User: The target is a DUF982 domain-containing protein from Mesorhizobium.

Target sequence: MAFAFSHLQSWRAIKMAAFIPITVYLNHKPTVVASIADAGTALQQPWPLMEKPSRLEAIRMIEECLAGHCSLQAAFAAFKAAASEQGLLK

Starting minibinder: SDLLREFGKKIMAILRKQLQPIPGYNFFELELSPDGVTITVTREKDGKTKTVTRTSKLKLSPEQLANPDAILAAIEAKVDEILDKIKAAPAN

Co-folded model of the target and the binder:
């Protein structure tokens, strides 16, 4: 009772969110992206069109998400759009 | 605090494993509190996005509250119950 109950008395609601993992194909290799950090890492690799506005926007939105200024969902949607536009979501 | 975070990580892994094979699910959120378990999922179908939220209340006995394994087992049972309801819900 005491130890487990004591931990629960300081218990705050925990919220955790994630996207369903997607696979992006970079250099013909599958890369699993399941987090904003994974998406950021994927964007640092060579893409077919490095200067495409959608890719640059995804980079910007992920940076804003990490700074707390953009929702997780919006940042990941921008990533998916950029990857889809360049044919990386097969 | 650390114990609750570890429970949350385990539950997030279950949610991902259960939802990943089902087409159209894009996003899920877990809210875990002493009063219950809430799961929100976002599903895309026919160009439309639909968000579904389900809550299952926790009612833990004093004996369960004294045992972290019993607490986790109770949370897991509520998660399974919610997932069954989410999977059974119509896409529209």
């Amino acid at each position: 009772m005491a130890f487990a109950f004591s931990h629960l008395q300081s218990w705050r609601a925990i919220k955790m969110a994630a996207f369903i993992p997607i696979t992006v194909y970079l250099n013909h290799k599958p890369t699993v992206v399941a987090s904003i950090a994974d998406a950021g890492t994927a964007l640092q690799q060579p893409w077919p069109l490095m200067e495409k506005p959608s890719r640059l926007e995804a980079i910007r939105m992920i940076e804003e998400c990490l700074a707390g200024h953009c929702s997780l969902q919006a940042a990941f949607a921008a990533f998916k759009a950029a990857a889809s536009e360049q044919g990386l979501l097969k | 605090s650390d114990l609750l975070r570890e429970f949350g990580k385990k539950i997030m892994a279950i949610l991902r494993k259960q939802l990943q094979p089902i087409p159209g699910y894009n996003f899920f959120e877990l809210e875990l509190s002493p009063d219950g378990v809430t799961i929100t999922v976002t599903r895309e179908k026919d160009g439309k996005t639909k968000t579904v939220t389900r809550t299952s209340k926790l009612k833990l006995s004093p004996e369960q509250l004294a045992n972290p394994d019993a607490i986790l087992a109770a949370i897991e049972a509520k998660v399974d119950e919610i997932l069954d309801k989410i999977k059974a819900a119509p896409a529209n």

Reply: All structures and binding outcomes here are computer predictions, with designs judged by a modelled interface score rather than by measurement.

User: What does N26V do to the binder?

Reply: It scores above the starting design and becomes the reference. In the binder's first strand, Val26 keeps the backbone hydrogen bond that Asn26 makes with target Ile20, while binder Ile71 loses touch with target Leu8. The contacts don't explain the gain, but valine's branched side chain favors strands and may steady this pairing.

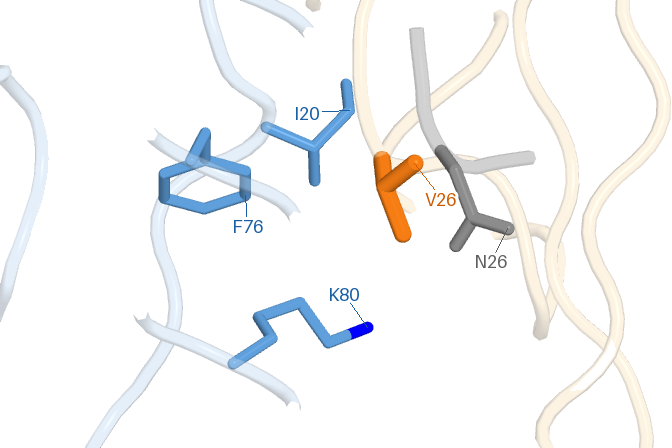
N26V near target Ile20, Phe76 and Lys80, with the old side chain gray, the new one orange and target residues blue. Dashes in these pictures mark polar contacts in a single prediction; the description keeps to bonds found in a majority of the models.

User: What about L4Y/R16W/L32V?

Reply: This variant is a far poorer predicted binder, and the model cannot place it reliably. In the reference, the binder's first helix sets Leu4 against target Trp11 and Ile14, and Arg16 against target Pro21. Binder Leu32 touches target Ile14 and bonds to its backbone. Bulkier helix residues or a shorter strand residue could spoil that fit, but their effects can't be separated.

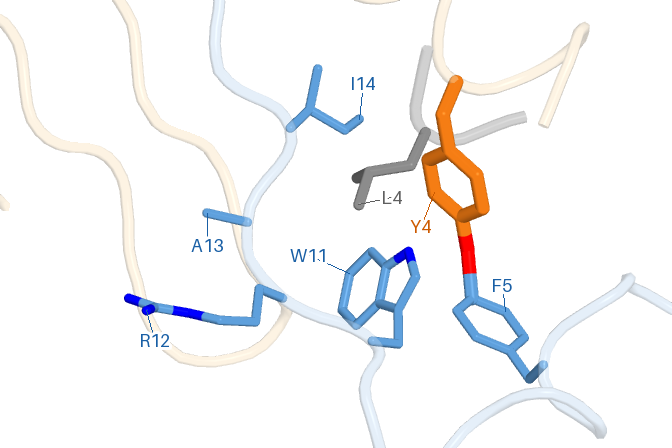
L4Y with target Phe5, Trp11, Arg12, Ala13 and Ile14.

User: And V37I, in the second strand?

Reply: The score is about level, so the reference stays. Neither side chain makes lasting contact with the target, which probably explains why the extra carbon matters little.

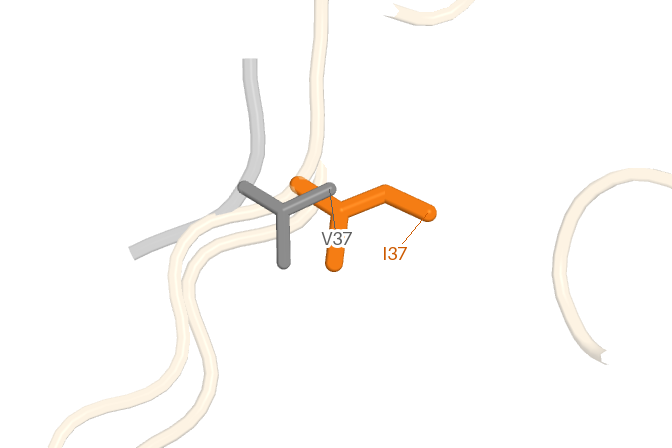
V37I, with no target residue close enough to draw.

User: How does P34E/P68R/P90L fare?

Reply: It is far superior by the score, and all three mutations carry forward into a new reference. In the loop after the binder's first strand, Pro34 rests on target Trp11, whereas Glu34 meets Ser10. Positions 68 and 90, in the third helix, have no consistent target contact before or after.

Elsewhere, binder Leu19 gains target Ile20, binder Tyr25 gains target Ile22 and Lys80, and binder Phe27 loses target Phe19. Replacing prolines may relax the backbone and let the binder settle differently, though no single mutation can take the credit.

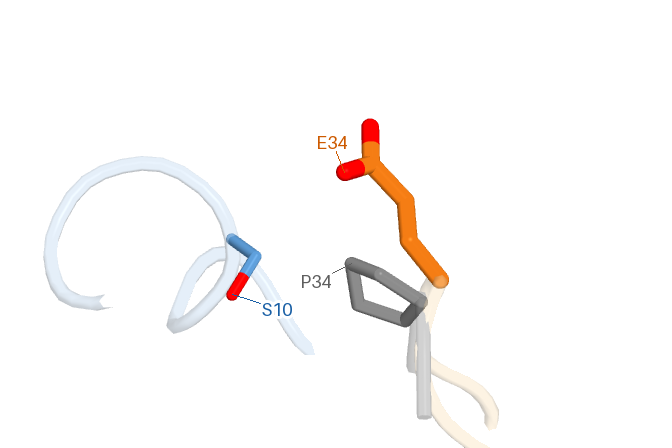
P34E beside target Ser10, with the old binder laid onto the new pose.

User: What happens with V26H?

Reply: It scores far below the reference. Like Val26, His26 lies against target Ile20 and bonds to its backbone, so the contacts don't account for the drop. A polar ring may suit this strand and its hydrophobic neighbor less well than valine does.

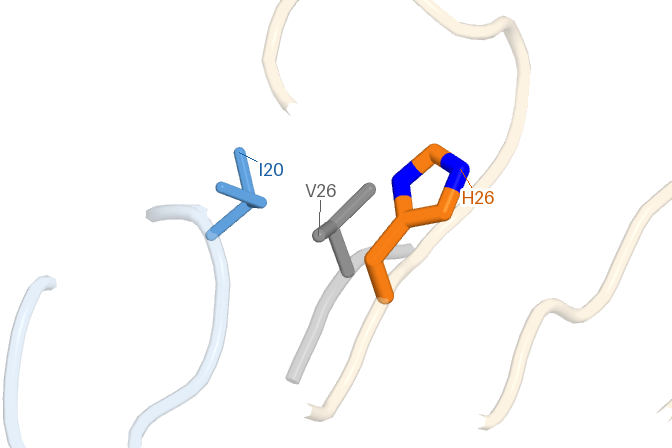
V26H with target Ile20.

User: And Q20E/E29L/D35K?

Reply: The variant is far inferior by the score, with no dependable pose. In the reference, binder Gln20 in the first helix grazes target Ile20, strand residue Glu29 contacts target Ala17, and loop residue Asp35 brushes target Ser10. Each mutation alters charge near the interface, and any could contribute.

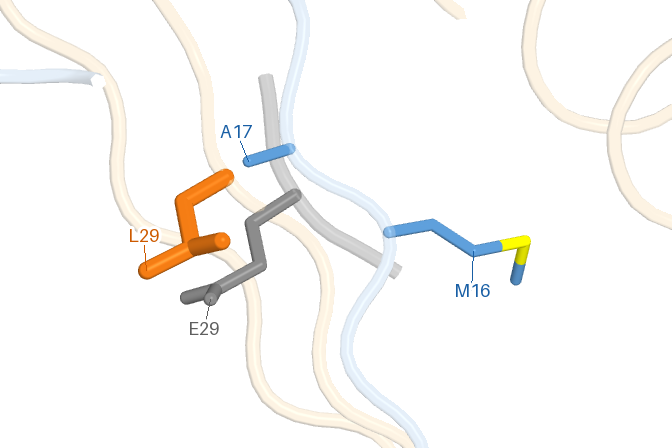
E29L with target Met16 and Ala17.

User: What does S1D change?

Reply: Predicted binding is essentially unchanged, and Ser1 stays. At the binder's tip, either residue only skims target Arg12. Aspartate could in principle pair with arginine, but no salt bridge appears.

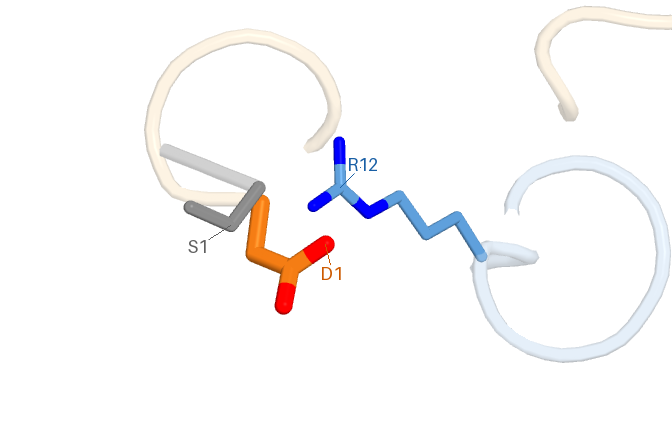
S1D with target Arg12.

User: What about M12N, in the first helix?

Reply: It is a poorer predicted binder. Met12 lies across target Met16, Ala17 and Ala18, while Asn12 only just reaches Met16 and Ala18. Binder Ile11 and Leu30 pick up target Met16, and binder Arg16 picks up target Ile20, but binder Ser33 loses target Ala13. A short, polar side chain probably covers this nonpolar stretch less well than methionine.

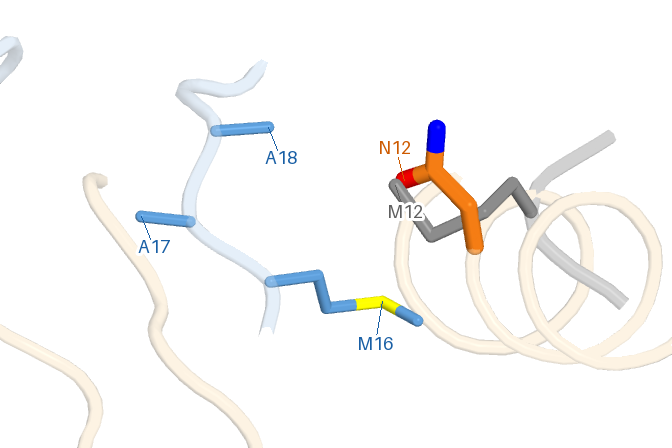
M12N with target Met16, Ala17 and Ala18.

User: How does D35Y compare?

Reply: It scores about the same and isn't kept. Binder Asp35 has only a glancing contact with target Ser10, and Tyr35 finds no steady partner. The aspartate seems to contribute little.

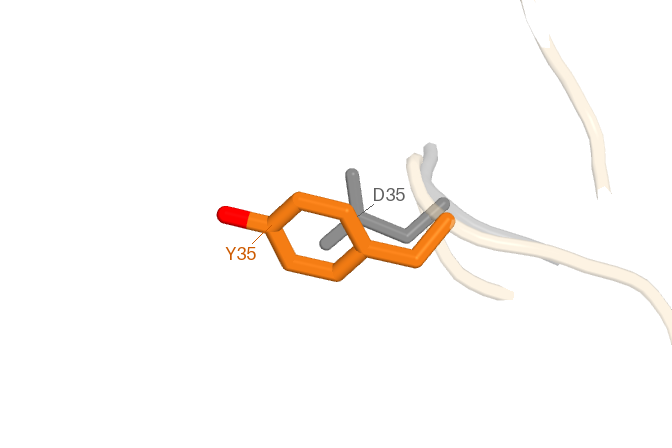
D35Y, with the old binder laid onto the new pose and no target residue near enough to draw.

User: What is the result for R5Y/Y25L/F28Y?

Reply: It falls far below the reference in score, and the pose shifts. In the binder's first helix, Arg5 skims target Ile14 and Met16, while Tyr5 rests on Met16. In the strand, Tyr25 reaches target Ile22, Lys80 and Leu89, whereas Leu25 meets Ile20 and makes a backbone hydrogen bond to Lys80. Binder Tyr28 retains Phe28's contact and backbone bond with target Ala18, but loses Phe19 and Ile20.

Binder Leu19 and Val26 also lose their packing against target Ile20, and binder Glu44 loses its salt bridge to target Lys80. New contacts, including binder Val26 with target Phe76, apparently don't compensate. Disturbed aromatic packing is a plausible cause, though no mutation is isolated.

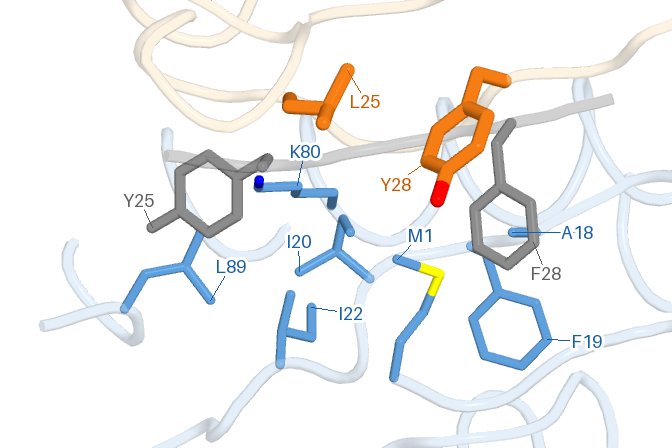
F28Y and Y25L with target Met1, Ala18, Phe19, Ile20, Ile22, Lys80 and Leu89.

User: And M12F/L19T/L32V?

Reply: This is a much poorer predicted binder, whose placement is uncertain. It alters three hydrophobic supports in the reference: Met12 over target Met16 to Ala18, Leu19 against target Ile20, and Leu32 against target Ile14. A rigid ring at 12 or shorter side chains at 19 and 32 may fit badly.

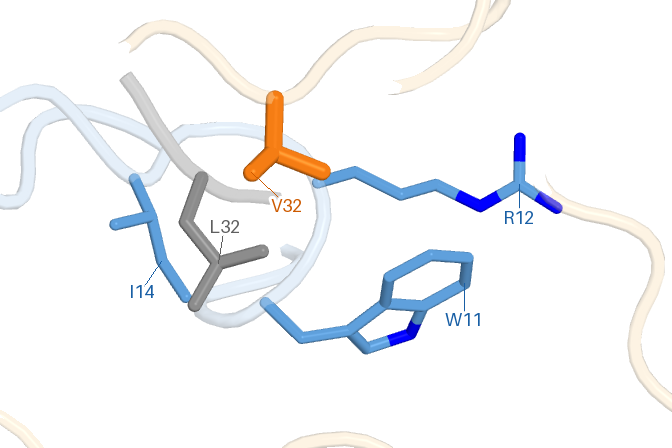
L32V with target Trp11, Arg12 and Ile14.

User: What does V26I do?

Reply: By the score it roughly ties, so Val26 remains. Binder Ile26 preserves the side-chain contact and backbone bond with target Ile20, which binder Arg16 now touches too. Valine and isoleucine both branch next to the backbone, unlike asparagine and histidine, which supports the idea that this position favors a hydrophobic strand former.

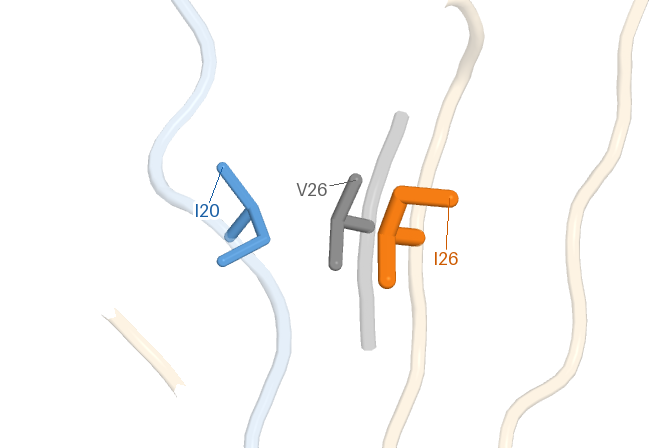
V26I with target Ile20.

User: How about F27N/F28Y/D35T?

Reply: It is far inferior by the score and has no trustworthy pose. The reference's Phe27 spans target Ala17 and Ala18 and the helical residues Leu72 and Gln73, while Phe28 covers target Ala18 to Ile20. Shrinking one ring to an amide and adding a hydroxyl to the other could disrupt this packing. Binder Asp35 hardly reaches target Ser10, making D35T a less likely cause.

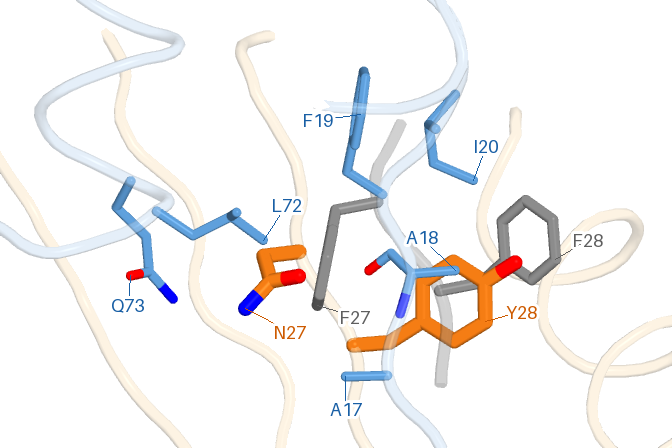
F28Y and F27N with target Ala17, Ala18, Phe19, Ile20, Leu72 and Gln73.

User: And G8A, in the first helix?

Reply: The score hardly moves, and the reference stands. Ala8 sits against target Ile14 and Met16, which Gly8 only grazes. Binder Lys9 gains target Met16, but binder Leu32 loses its packing with target Ile14, so gains and losses may cancel.

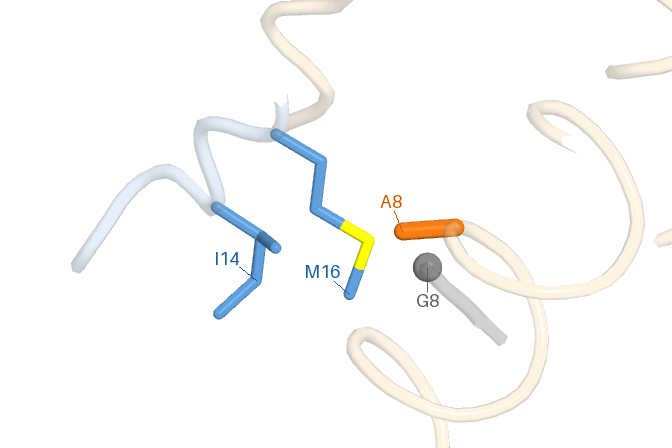
G8A with target Ile14 and Met16.

User: What happens with E31L?

Reply: It is neither a better nor a poorer predicted binder, and is set aside. In the binder's first strand, Glu31 lies along target Lys15, whereas Leu31 lightly touches Ala13, Ile14 and Lys15. Binder Glu29 takes up contact with that lysine, perhaps making up the difference.

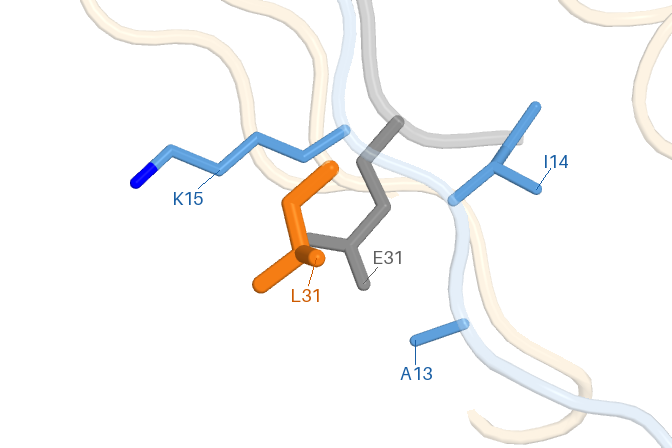
E31L with target Ala13, Ile14 and Lys15.

User: What about L4E/L19K/E44M?

Reply: The variant scores far below the reference, and the model finds no convincing way to dock it. Charges replace binder Leu4 and Leu19, which contact target Ile14 and Ile20 respectively. In the second strand, methionine cannot reproduce Glu44's salt bridge to target Lys80. Each change looks chemically unfavorable, but their shares are unknown.

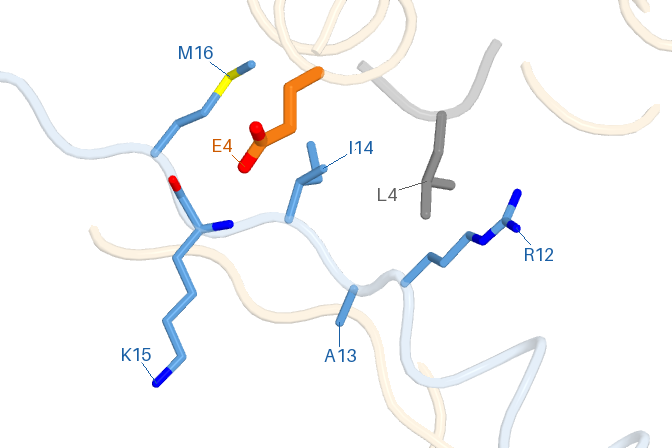
L4E with target Arg12 through Met16, the variant laid onto the earlier design's pose.

User: And D35P?

Reply: It scores on a par with the reference, which is retained. Binder Pro35 gives up the faint contact with target Ser10, and binder Leu32 no longer nestles against target Ile14. Accepting both proline and tyrosine suggests that this loop position is permissive.

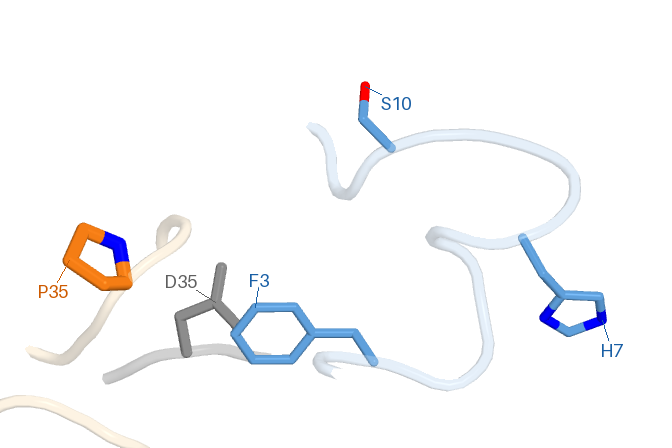
D35P with target Phe3, His7 and Ser10.

User: How does G8S/M12H/E31H do?

Reply: It is a far poorer predicted binder, with an unresolved pose. In the reference, Gly8 skims target Ile14 and Met16, Met12 covers target Met16 to Ala18, and Glu31 contacts target Lys15. Polar groups at 8 and 12 may suit that nonpolar patch badly, consistent with M12N, although E31H could also contribute.

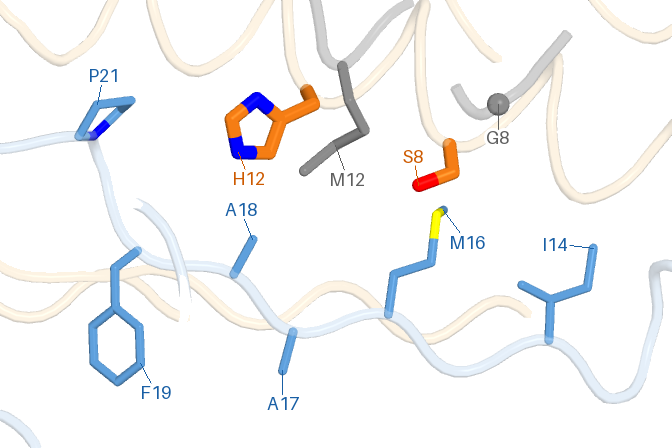
M12H and G8S with target Ile14, Met16, Ala17, Ala18, Phe19 and Pro21.

User: What about F28R/E31M/L32V?

Reply: It is far inferior by the score, and no reliable complex emerges. Arginine puts a charge where binder Phe28 covers target Ala18, Phe19 and Ile20. The other mutations replace Glu31 beside target Lys15 and shorten Leu32 beside target Ile14. Since leucine is tolerated at 31, suspicion falls more on 28 and 32. Every variant containing L32V scores far lower, but it never appears alone.

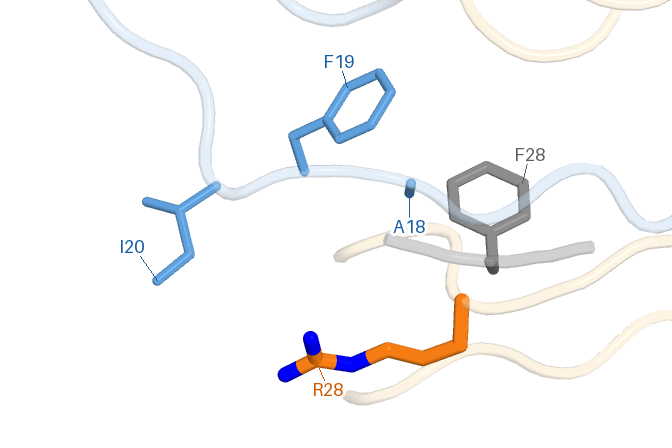
F28R with target Ala18, Phe19 and Ile20.

User: Which design is best overall?

Reply: The reference carrying N26V/P34E/P68R/P90L scores far above the start and has a confidently predicted interface.

Final sequence: SDLLREFGKKIMAILRKQLQPIPGYVFFELELSEDGVTITVTREKDGKTKTVTRTSKLKLSPEQLANRDAILAAIEAKVDEILDKIKAALAN

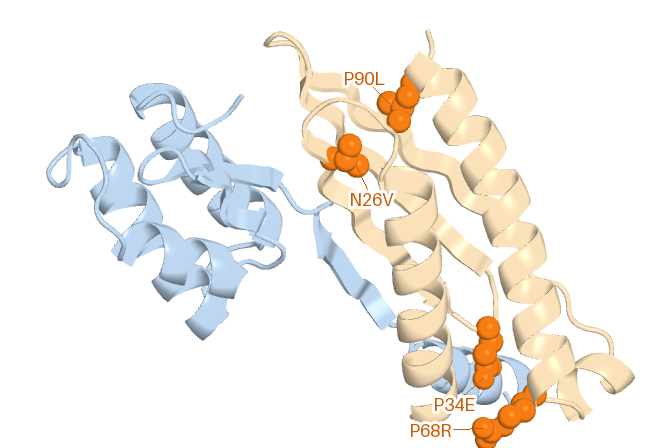
The final complex, with the target pale blue, the binder pale orange and side chains that differ from the start as orange spheres.

User: So what does this target want from a binder?

Reply: The predictions favor a strand that pairs with the target's own, with backbone hydrogen bonds from binder Val26, Phe28, Leu30 and Leu32 to target Ile20, Ala18, Met16 and Ile14 respectively. Position 26 does best with valine or isoleucine. Above the target strand, binder position 12 prefers methionine to asparagine, suggesting a need for a long, nonpolar side chain.

Other preferences rest on contacts and combined mutations, so they are less certain. They include the binder's aromatic Tyr25, Phe27 and Phe28, which also reach beyond the paired strand to target Ile22, Leu72, Gln73, Lys80 and Leu89. Binder Leu4 and Leu32 cover target Ile14, Leu19 covers target Ile20, and Glu44 pairs with target Lys80. Glu34, Arg68 and Leu90 are favored as a set over the original prolines.

Binder positions 1, 8, 31, 35 and 37 each accept at least one substitution without benefit. The predictions argue against histidine at 26, asparagine at 12, and combinations that shrink, enlarge or add polarity to the side chains covering the target's hydrophobic strand.